The target is bacterial gluconokinase.

Target sequence: MTTQAQDGNKGTAWVVMGVSGCGKTSIGERLAAALGVPFIEGDAFHSQANIAKMTAGIALTDDDRRDWLLTLRDKLATREGGAVLSCSSLKRAYRDLLRSAGGDVRFAHLAGERGLLLERVSNRPGHYMPPSLLDSQLDTLEPLQPDEAGITLDIRDTQEQLVAQILASARS

Starting minibinder: QSSEEKFEKAVESFKELFEKAKKQGMTEKDFEGLREYSRNEYRGGIDLEKVKKSMKRTIISYLL

The two are predicted to dock like this:
């Protein structure tokens, strides 16, 4: 290591949040590349037990979801120069848990109207978003609050514009 | 088995999972939409195992 890491002197962790189909992975990968930091795909870290439950048709409990979020929080907590995480983070309580990773944790909410989200997903190869699932996620969504570090963005903007806006927000 | 028979067998394998997802809000219309979308992907040349993985991911999203 050419620099000494200090407790609490971690690079910024960005969490790219939003409903399914809003572009979390695409934007997250672009942002991570622009920052030169790791990209963490949050959905990849569901435990084998949680995957087995969902495969058997058993909905995750609040405890199951908390365990998954704690795993993601720990990955943010051990970051060295920063990180970008994709995670839906639809409720403030989930964002608070991730923020407990410490240091500068910020959220980028990729927001869009219902009609645009449905249209966007229906035009993407390899993706299908049932309307009732989108509605459930939109009903669950608690927008970023004024006291939460981060930015809400409009998915009508291009991926390049969205990344640029995220980067610009960090400089202010 | 014909391509159509392989696809229908794959859809049948999801019926039990779909019944569980119905309890979490997935409607019959949602499942039919997913089925038709997946059929079009398969007919368009997407590998059946990839199609099945995508169908499963969509259905289990109701259980998250």
């Amino acid at each position: 290591m050419t620099t000494q890491a200090q407790d609490g002197n971690k690079g910024t962790a960005w969490v790219v949040m939003g409903v399914s189909g809003c572009g979390k992975t695409s934007i997250g990968e672009r942002l991570a590349a622009a920052l030169g930091v790791p990209f963490i795909e949050g959905d990849a870290f569901h435990s084998q037990a949680n995957i087995a439950k969902m495969t058997a048709g058993i909905a995750l409990t609040d405890d199951d979801r908390r365990d998954w979020l704690l795993t993601l929080r720990d990955k943010l907590a051990t970051r060295e120069g920063g990180a970008v995480l994709s995670c839906s983070s639809l409720k403030r309580a989930y964002r608070d848990l991730l923020r407990s990773a410490g240091g500068d944790v910020r959220f980028a909410h990729l927001a869009g109207e219902r009609g645009l989200l449905l249209e966007r997903v229906s035009n993407r190869p390899g993706h299908y978003m049932p309307p009732s699932l989108l509605d459930s996620q939109l009903d669950t969504l608690e927008p970023l609050q004024p006291d939460e570090a981060g930015i809400t963005l409009d998915i009508r903007d291009t991926q390049e514009q969205l990344v640029a806006q995220i980067l610009a927000s960090a400089r202010s | 088995q014909s391509s159509e028979e392989k696809f229908e067998k794959a859809v049948e394998s999801f019926k039990e999972l779909f019944e569980k997802a119905k309890k979490q809000g997935m409607t019959e219309k949602d499942f039919e939409g997913l089925r038709e979308y997946s059929r079009n992907e398969y007919r368009g040349g997407i590998d059946l195992e990839k199609v099945k993985k995508s169908m499963k991911r969509t259905i289990i999203s109701y259980l998250l």

All structures and effects on binding described here are computed predictions, and none has been measured.

What happens if the first step changes L to P at position 34, in the binder's second helix? Computed binding goes far down. L34 rests against target Y128, and with proline the binder has no reliable placement. Proline lacks the backbone NH a helix needs, so it probably disturbs the helix as well as that contact.

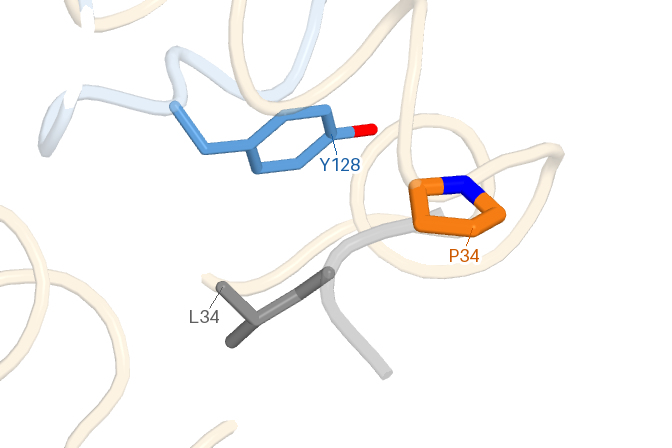
L to P at position 34 near target Y128, overlaid on the earlier pose, with the old side chain gray, the new one orange and the target blue. Here and below, any dashes link polar atoms that lie close in one sampled model; some don't hold up in repeat predictions, and the text doesn't count them.

How does D to T at position 30, in the same helix, fare? It is predicted to be very damaging. D30 touches target P130 and hydrogen-bonds to S132, whereas the variant cannot be docked with confidence. Threonine's hydroxyl is apparently a poor substitute for a carboxylate here.

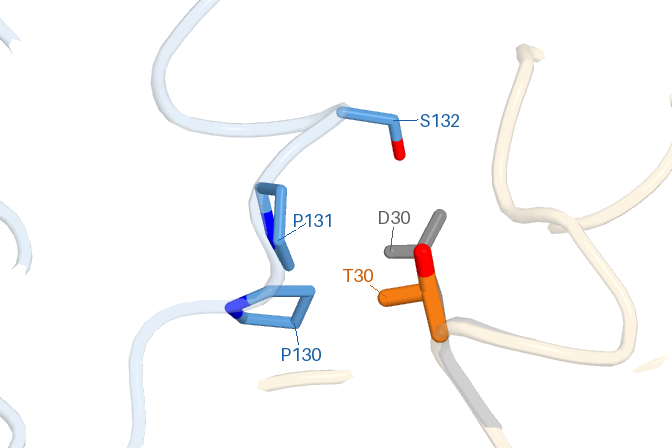
D to T at position 30, overlaid on the earlier pose, with target P130, P131 and S132.

What about M to L at position 26, L to M at position 34 and Y to R at position 62 together? The variant ranks far lower and has no dependable pose. M26, in a loop, only grazes the target, but Y62 in the third helix lies against target P130 and L133 and hydrogen-bonds to S132 and the L133 backbone. Losing that ring is a plausible cause, though untested alone.

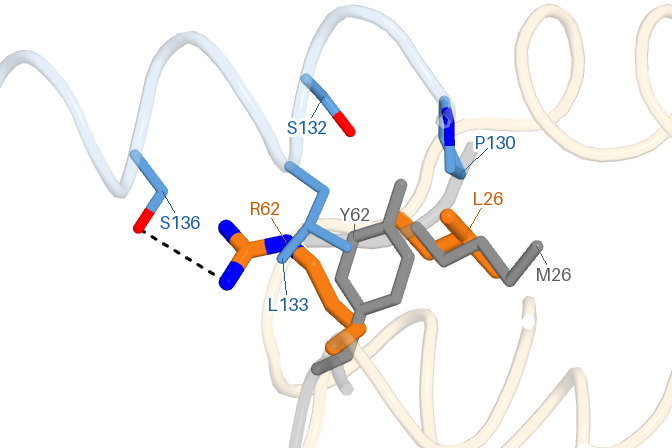
Y to R at position 62 and M to L at position 26, with target P130, S132 and L133.

Suppose we combine L to F at position 17, D to E at position 30, L to A at position 34 and I to E at position 60? This comes out far behind in the prediction, with its placement uncertain. Besides altering the contacts with target S132 and Y128, it puts a charge where binder I60 meets the nonpolar target M54. No single substitution can be blamed.

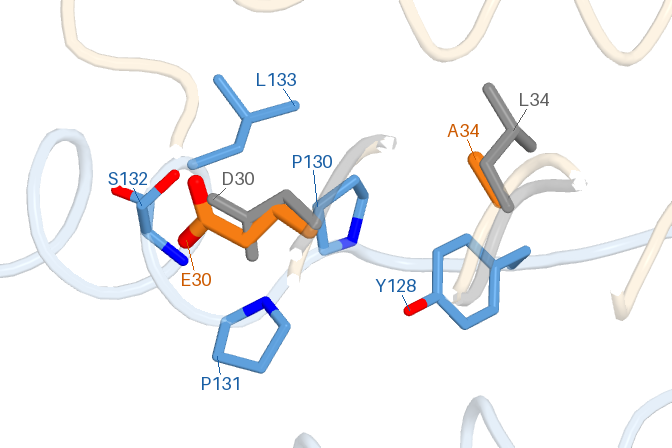
D to E at position 30 and L to A at position 34, overlaid on the earlier pose, with target Y128, P130 and S132.

And R to K at position 35, Y to H at position 37 and L to F at position 63? Computed binding goes up sharply, and this becomes the current lead. Position 35 makes no lasting contact. H37 keeps tyrosine's contact with target Y128 and its hydrogen bond to the H127 backbone, but loses those to R124 and G126. F63, in the third helix, meets target M54, G57, I58 and A59 as leucine did, perhaps covering them more fully. Binder K20 gains a hydrogen bond to the target's A56 backbone, while binder Q24 eases off target A59. The credit cannot be divided.

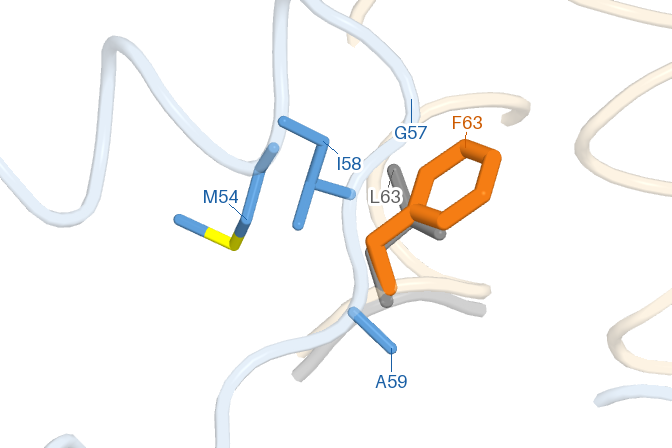
L to F at position 63, with target M54, G57, I58 and A59.

Where do Q to N at position 24, H to M at position 37, S to I at position 61 and L to A at position 64 take us? They are expected to hurt. M37 lies along target G126 to Y128, but its side chain cannot donate histidine's hydrogen bond. At the binder's tip, A64 largely gives up leucine's contacts with target H46 and M54. Either loss could matter, while positions 24 and 61 keep their partners.

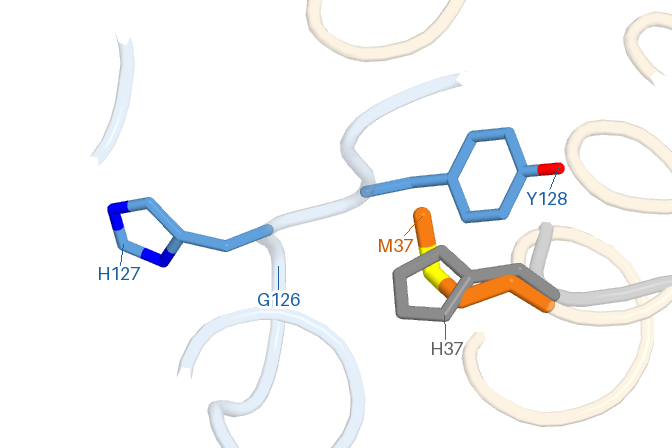
H to M at position 37, with target G126, H127 and Y128.

Does K to S at position 29 matter? It is predicted to be tolerated, and the current lead stays. Neither side chain at this second-helix position steadily touches the target, which probably explains the indifference.

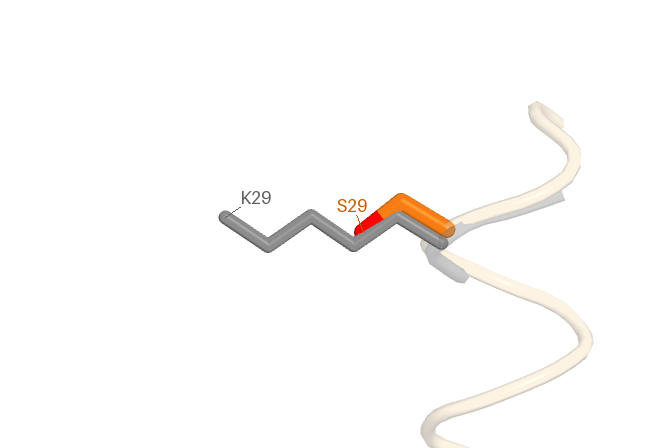
K to S at position 29, with no target residue close enough to draw.

What follows from K to P at position 20, Y to F at position 62, F to S at position 63 and L to V at position 64? Computed binding drops steeply. P20 loses the hydrogen bond to target A56 and may strain the first helix. F62 loses tyrosine's hydrogen bonds, small S63 no longer reaches target I58 and A59, and V64 leaves target H46. New contacts from binder L17 and Q24 evidently do not compensate.

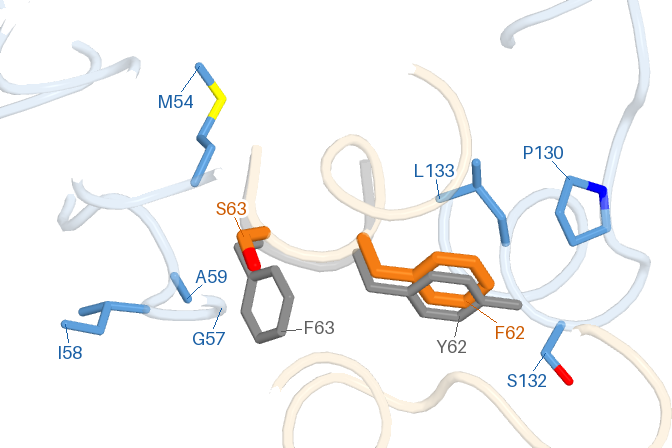
F to S at position 63 and Y to F at position 62, with target M54, I58, A59, P130 and L133.

What does Y to F at position 62 do alone? The variant ranks about level and is not kept. The ring still sits against target P130 and L133, although the hydroxyl's hydrogen bonds disappear, as does the one from binder G25 to target S132. The hydroxyl seems dispensable, so the previous step's drop probably involves the other substitutions.

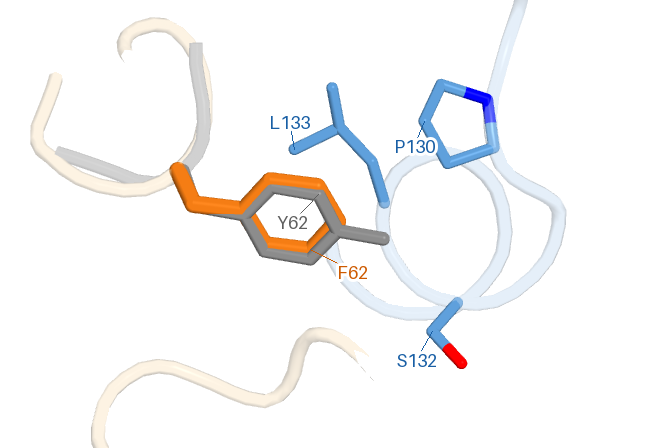
Y to F at position 62, with target P130, S132 and L133.

How about L to I at position 17, T to I at position 27 and E to N at position 41? The set comes out behind in the prediction. I17 settles against target G57, and position 27 still only brushes target S132. In the second helix, N41 loses glutamate's hydrogen bond to the target's G126 backbone, a possible but unisolated cause.

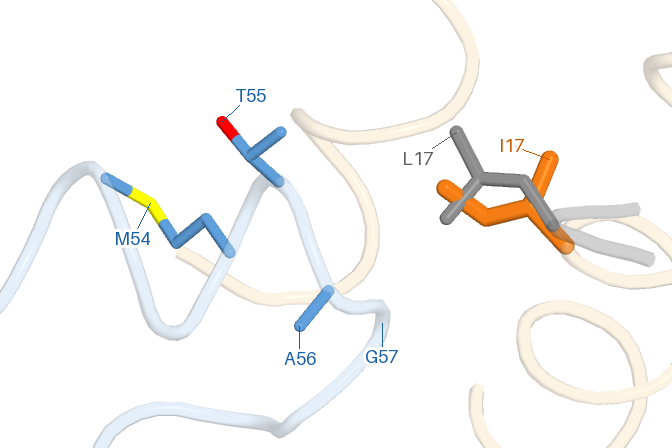
L to I at position 17, with target M54, T55, A56 and G57.

What if the substitution is D to V at position 30? It is expected to hurt badly, and no trustworthy pose emerges. In the current lead, D30 hydrogen-bonds to both the side chain and backbone of target S132, which valine's side chain cannot do. Like threonine, valine also branches near the backbone, an awkward shape in a helix.

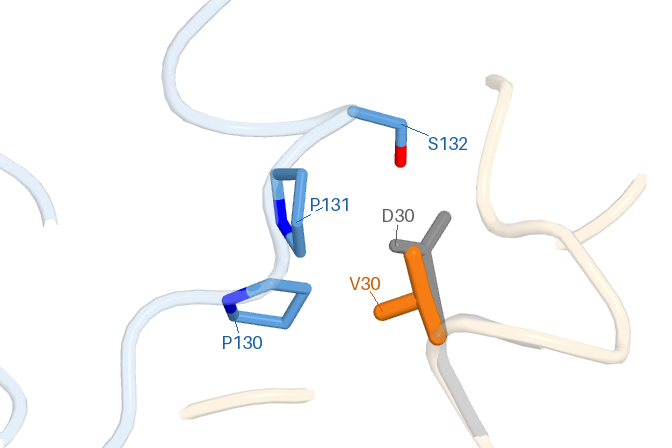
D to V at position 30, overlaid on the earlier pose, with target P130, P131 and S132.

What comes of L to E at position 64? Computed binding hardly moves, so leucine stays. Glutamate keeps the contacts with target H46 and M54 and adds a hydrogen bond to H46, but sits near the negatively charged target D43. Attraction and repulsion may cancel.

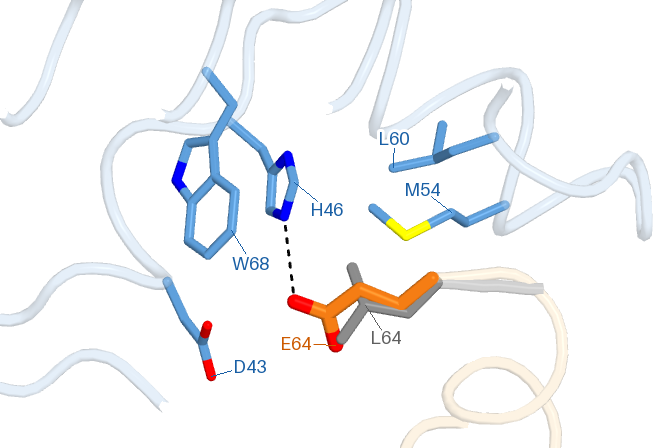
L to E at position 64, with target D43, H46 and M54.

Now, how does E to D at position 41 compare? It is predicted to be advantageous and joins the current lead. Both acids hydrogen-bond to the target's G126 backbone, so the contacts do not explain the gain. The shorter side chain may sacrifice less freedom in making that bond.

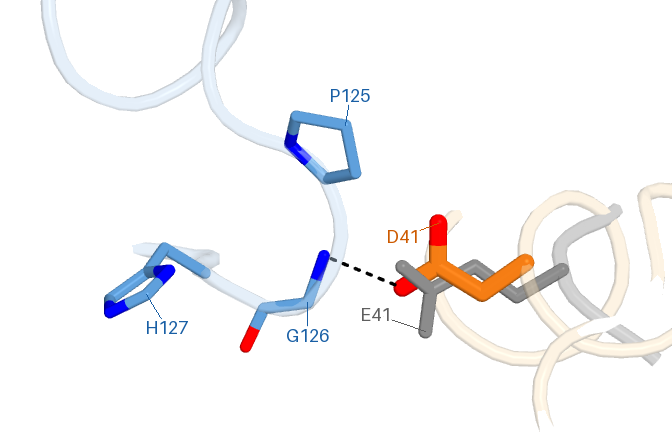
E to D at position 41, with target P125, G126 and H127.

With D41 in place, what does Y to F at position 62 do? The prediction is essentially unchanged, and tyrosine stays. Again the ring holds target P130 and L133 while the hydrogen bonds go, supporting the idea that its surface matters more than its hydroxyl.

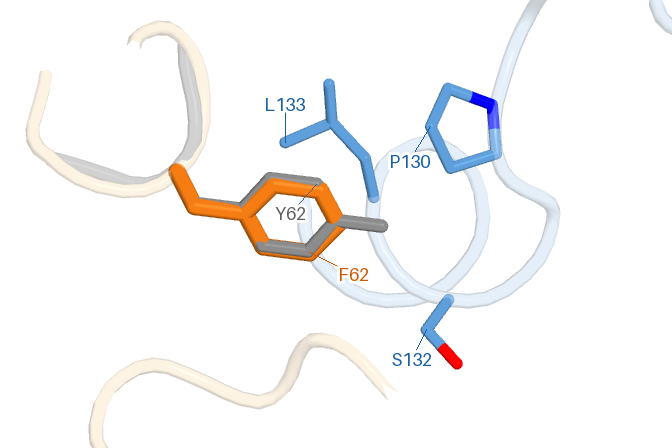
Y to F at position 62, with target P130, S132 and L133.

What should we expect from G to D at position 33, L to N at position 34 and I to L at position 60? The design ranks much lower. D33 and N34 both touch target Y128, and L60 still meets target M54, but binder D30 loses its bond to the target's S132 backbone and binder K56 leaves target T55. Polar groups may be poor company for the Y128 ring, though the substitutions are not separated.

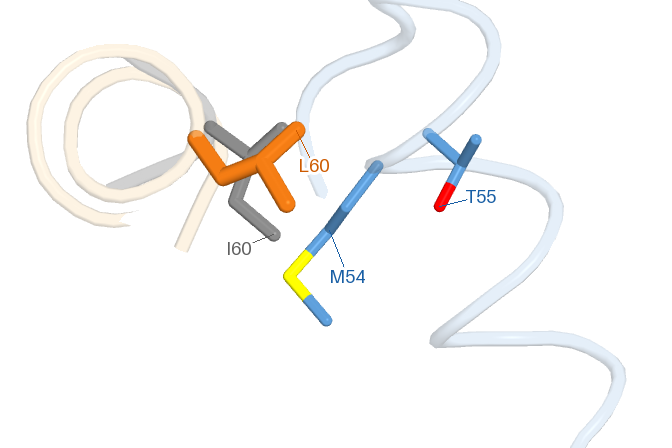
I to L at position 60, with target M54 and T55.

And D to E at position 30, L to A at position 34, K to Y at position 56 and R to K at position 57? Computed binding goes down. E30 preserves the bonds to target S132, A34 still touches target Y128, and Y56 adds a hydrogen bond to target T55. K57 loses a faint contact, and binder Y62 loses its bond to target L133. These contacts offer no clear explanation, though alanine presumably covers less of Y128.

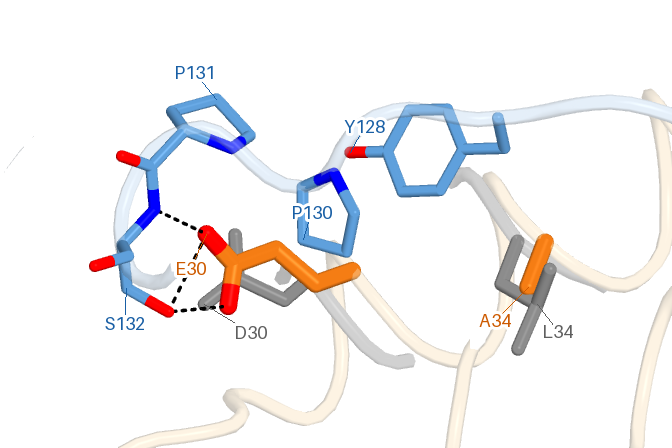
D to E at position 30 and L to A at position 34, with target Y128, P130, P131 and S132.

How do I to M at position 46, I to M at position 60, S to A at position 61 and L to Q at position 64 fare? They come out ahead in the prediction and all enter the current lead. Binder M46, in a loop, now rests on target P125 and G126, and binder M60 reaches target T55 as well as M54. A61 stays against target L133, while Q64 keeps target M54 but loses H46 and R65. Binder H37 gains a hydrogen bond to the target's S122 backbone. Methionine's flexible reach may suit these surfaces, but the gain belongs to the group.

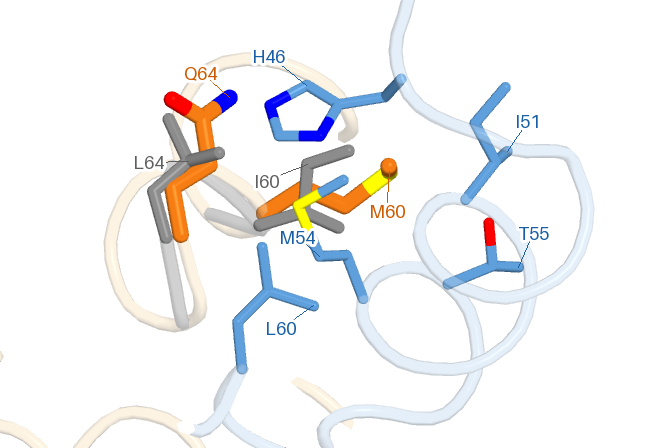
L to Q at position 64 and I to M at position 60, with target H46, M54 and T55.

What about L to M at position 34, H to T at position 37, M to T at position 46 and F to N at position 63? Together they are predicted to be highly damaging. M34 still meets target Y128, but T37 loses the bonds to target S122 and H127, and T46 loses steady contact. N63 keeps phenylalanine's neighbors and adds a hydrogen bond to the target's M54 backbone, yet offers much less nonpolar surface. The shorter side chains probably leave the interface underfilled.

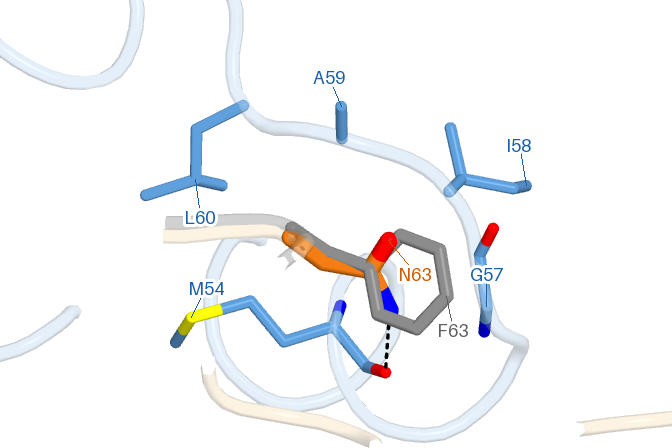
F to N at position 63, with target M54, G57, I58, A59 and L60.

Does K to Q at position 56, in the third helix, make a difference? It ranks about the same and is not kept. Lysine lies against target T55 and glutamine only skims it, suggesting that this contact contributes little.

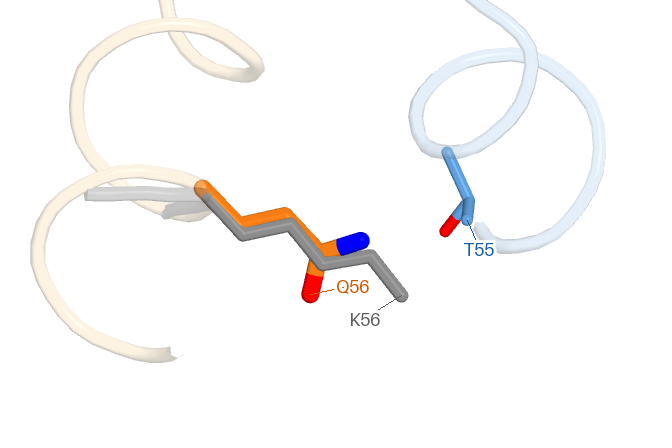
K to Q at position 56, with target T55.

The best design carries K35, H37, D41, M46, M60, A61, F63 and Q64. It ranks far higher than the start and has a confidently predicted interface.

Final sequence: QSSEEKFEKAVESFKELFEKAKKQGMTEKDFEGLKEHSRNDYRGGMDLEKVKKSMKRTIMAYFQ

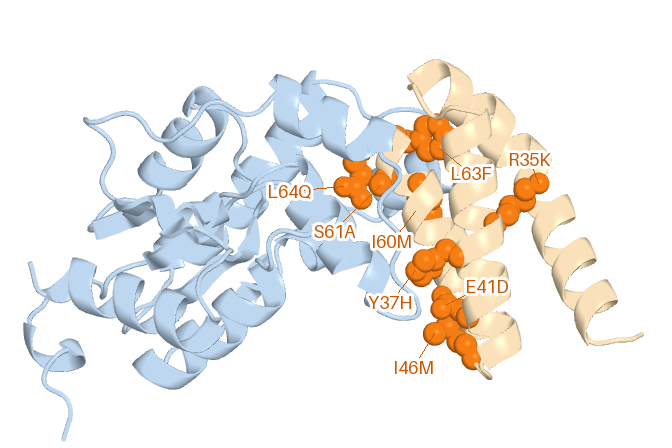
The final complex, with the target pale blue, the binder pale orange and side chains that differ from the start as orange spheres.

So what does this target want? The predictions favor a binder that holds two patches. Along target S122 to L133, they favor a carboxylate at binder position 30 for S132, leucine at 34 against Y128, aspartate at 41 for the G126 backbone, and an aromatic ring at 62, with or without a hydroxyl, against P130 and L133. H37, bonding to the target backbone, and M46, covering P125, also appear favorable, though only as parts of combinations.

Along target M54 to L60, the favored designs place phenylalanine at binder position 63 and methionine at 60, likewise never tested alone, with binder K20 bonding to target A56. Binder positions 29, 56 and 64 tolerate some change. The predictions argue against proline at 34 and threonine or valine at 30, and more tentatively against small or polar replacements at 34 and 63.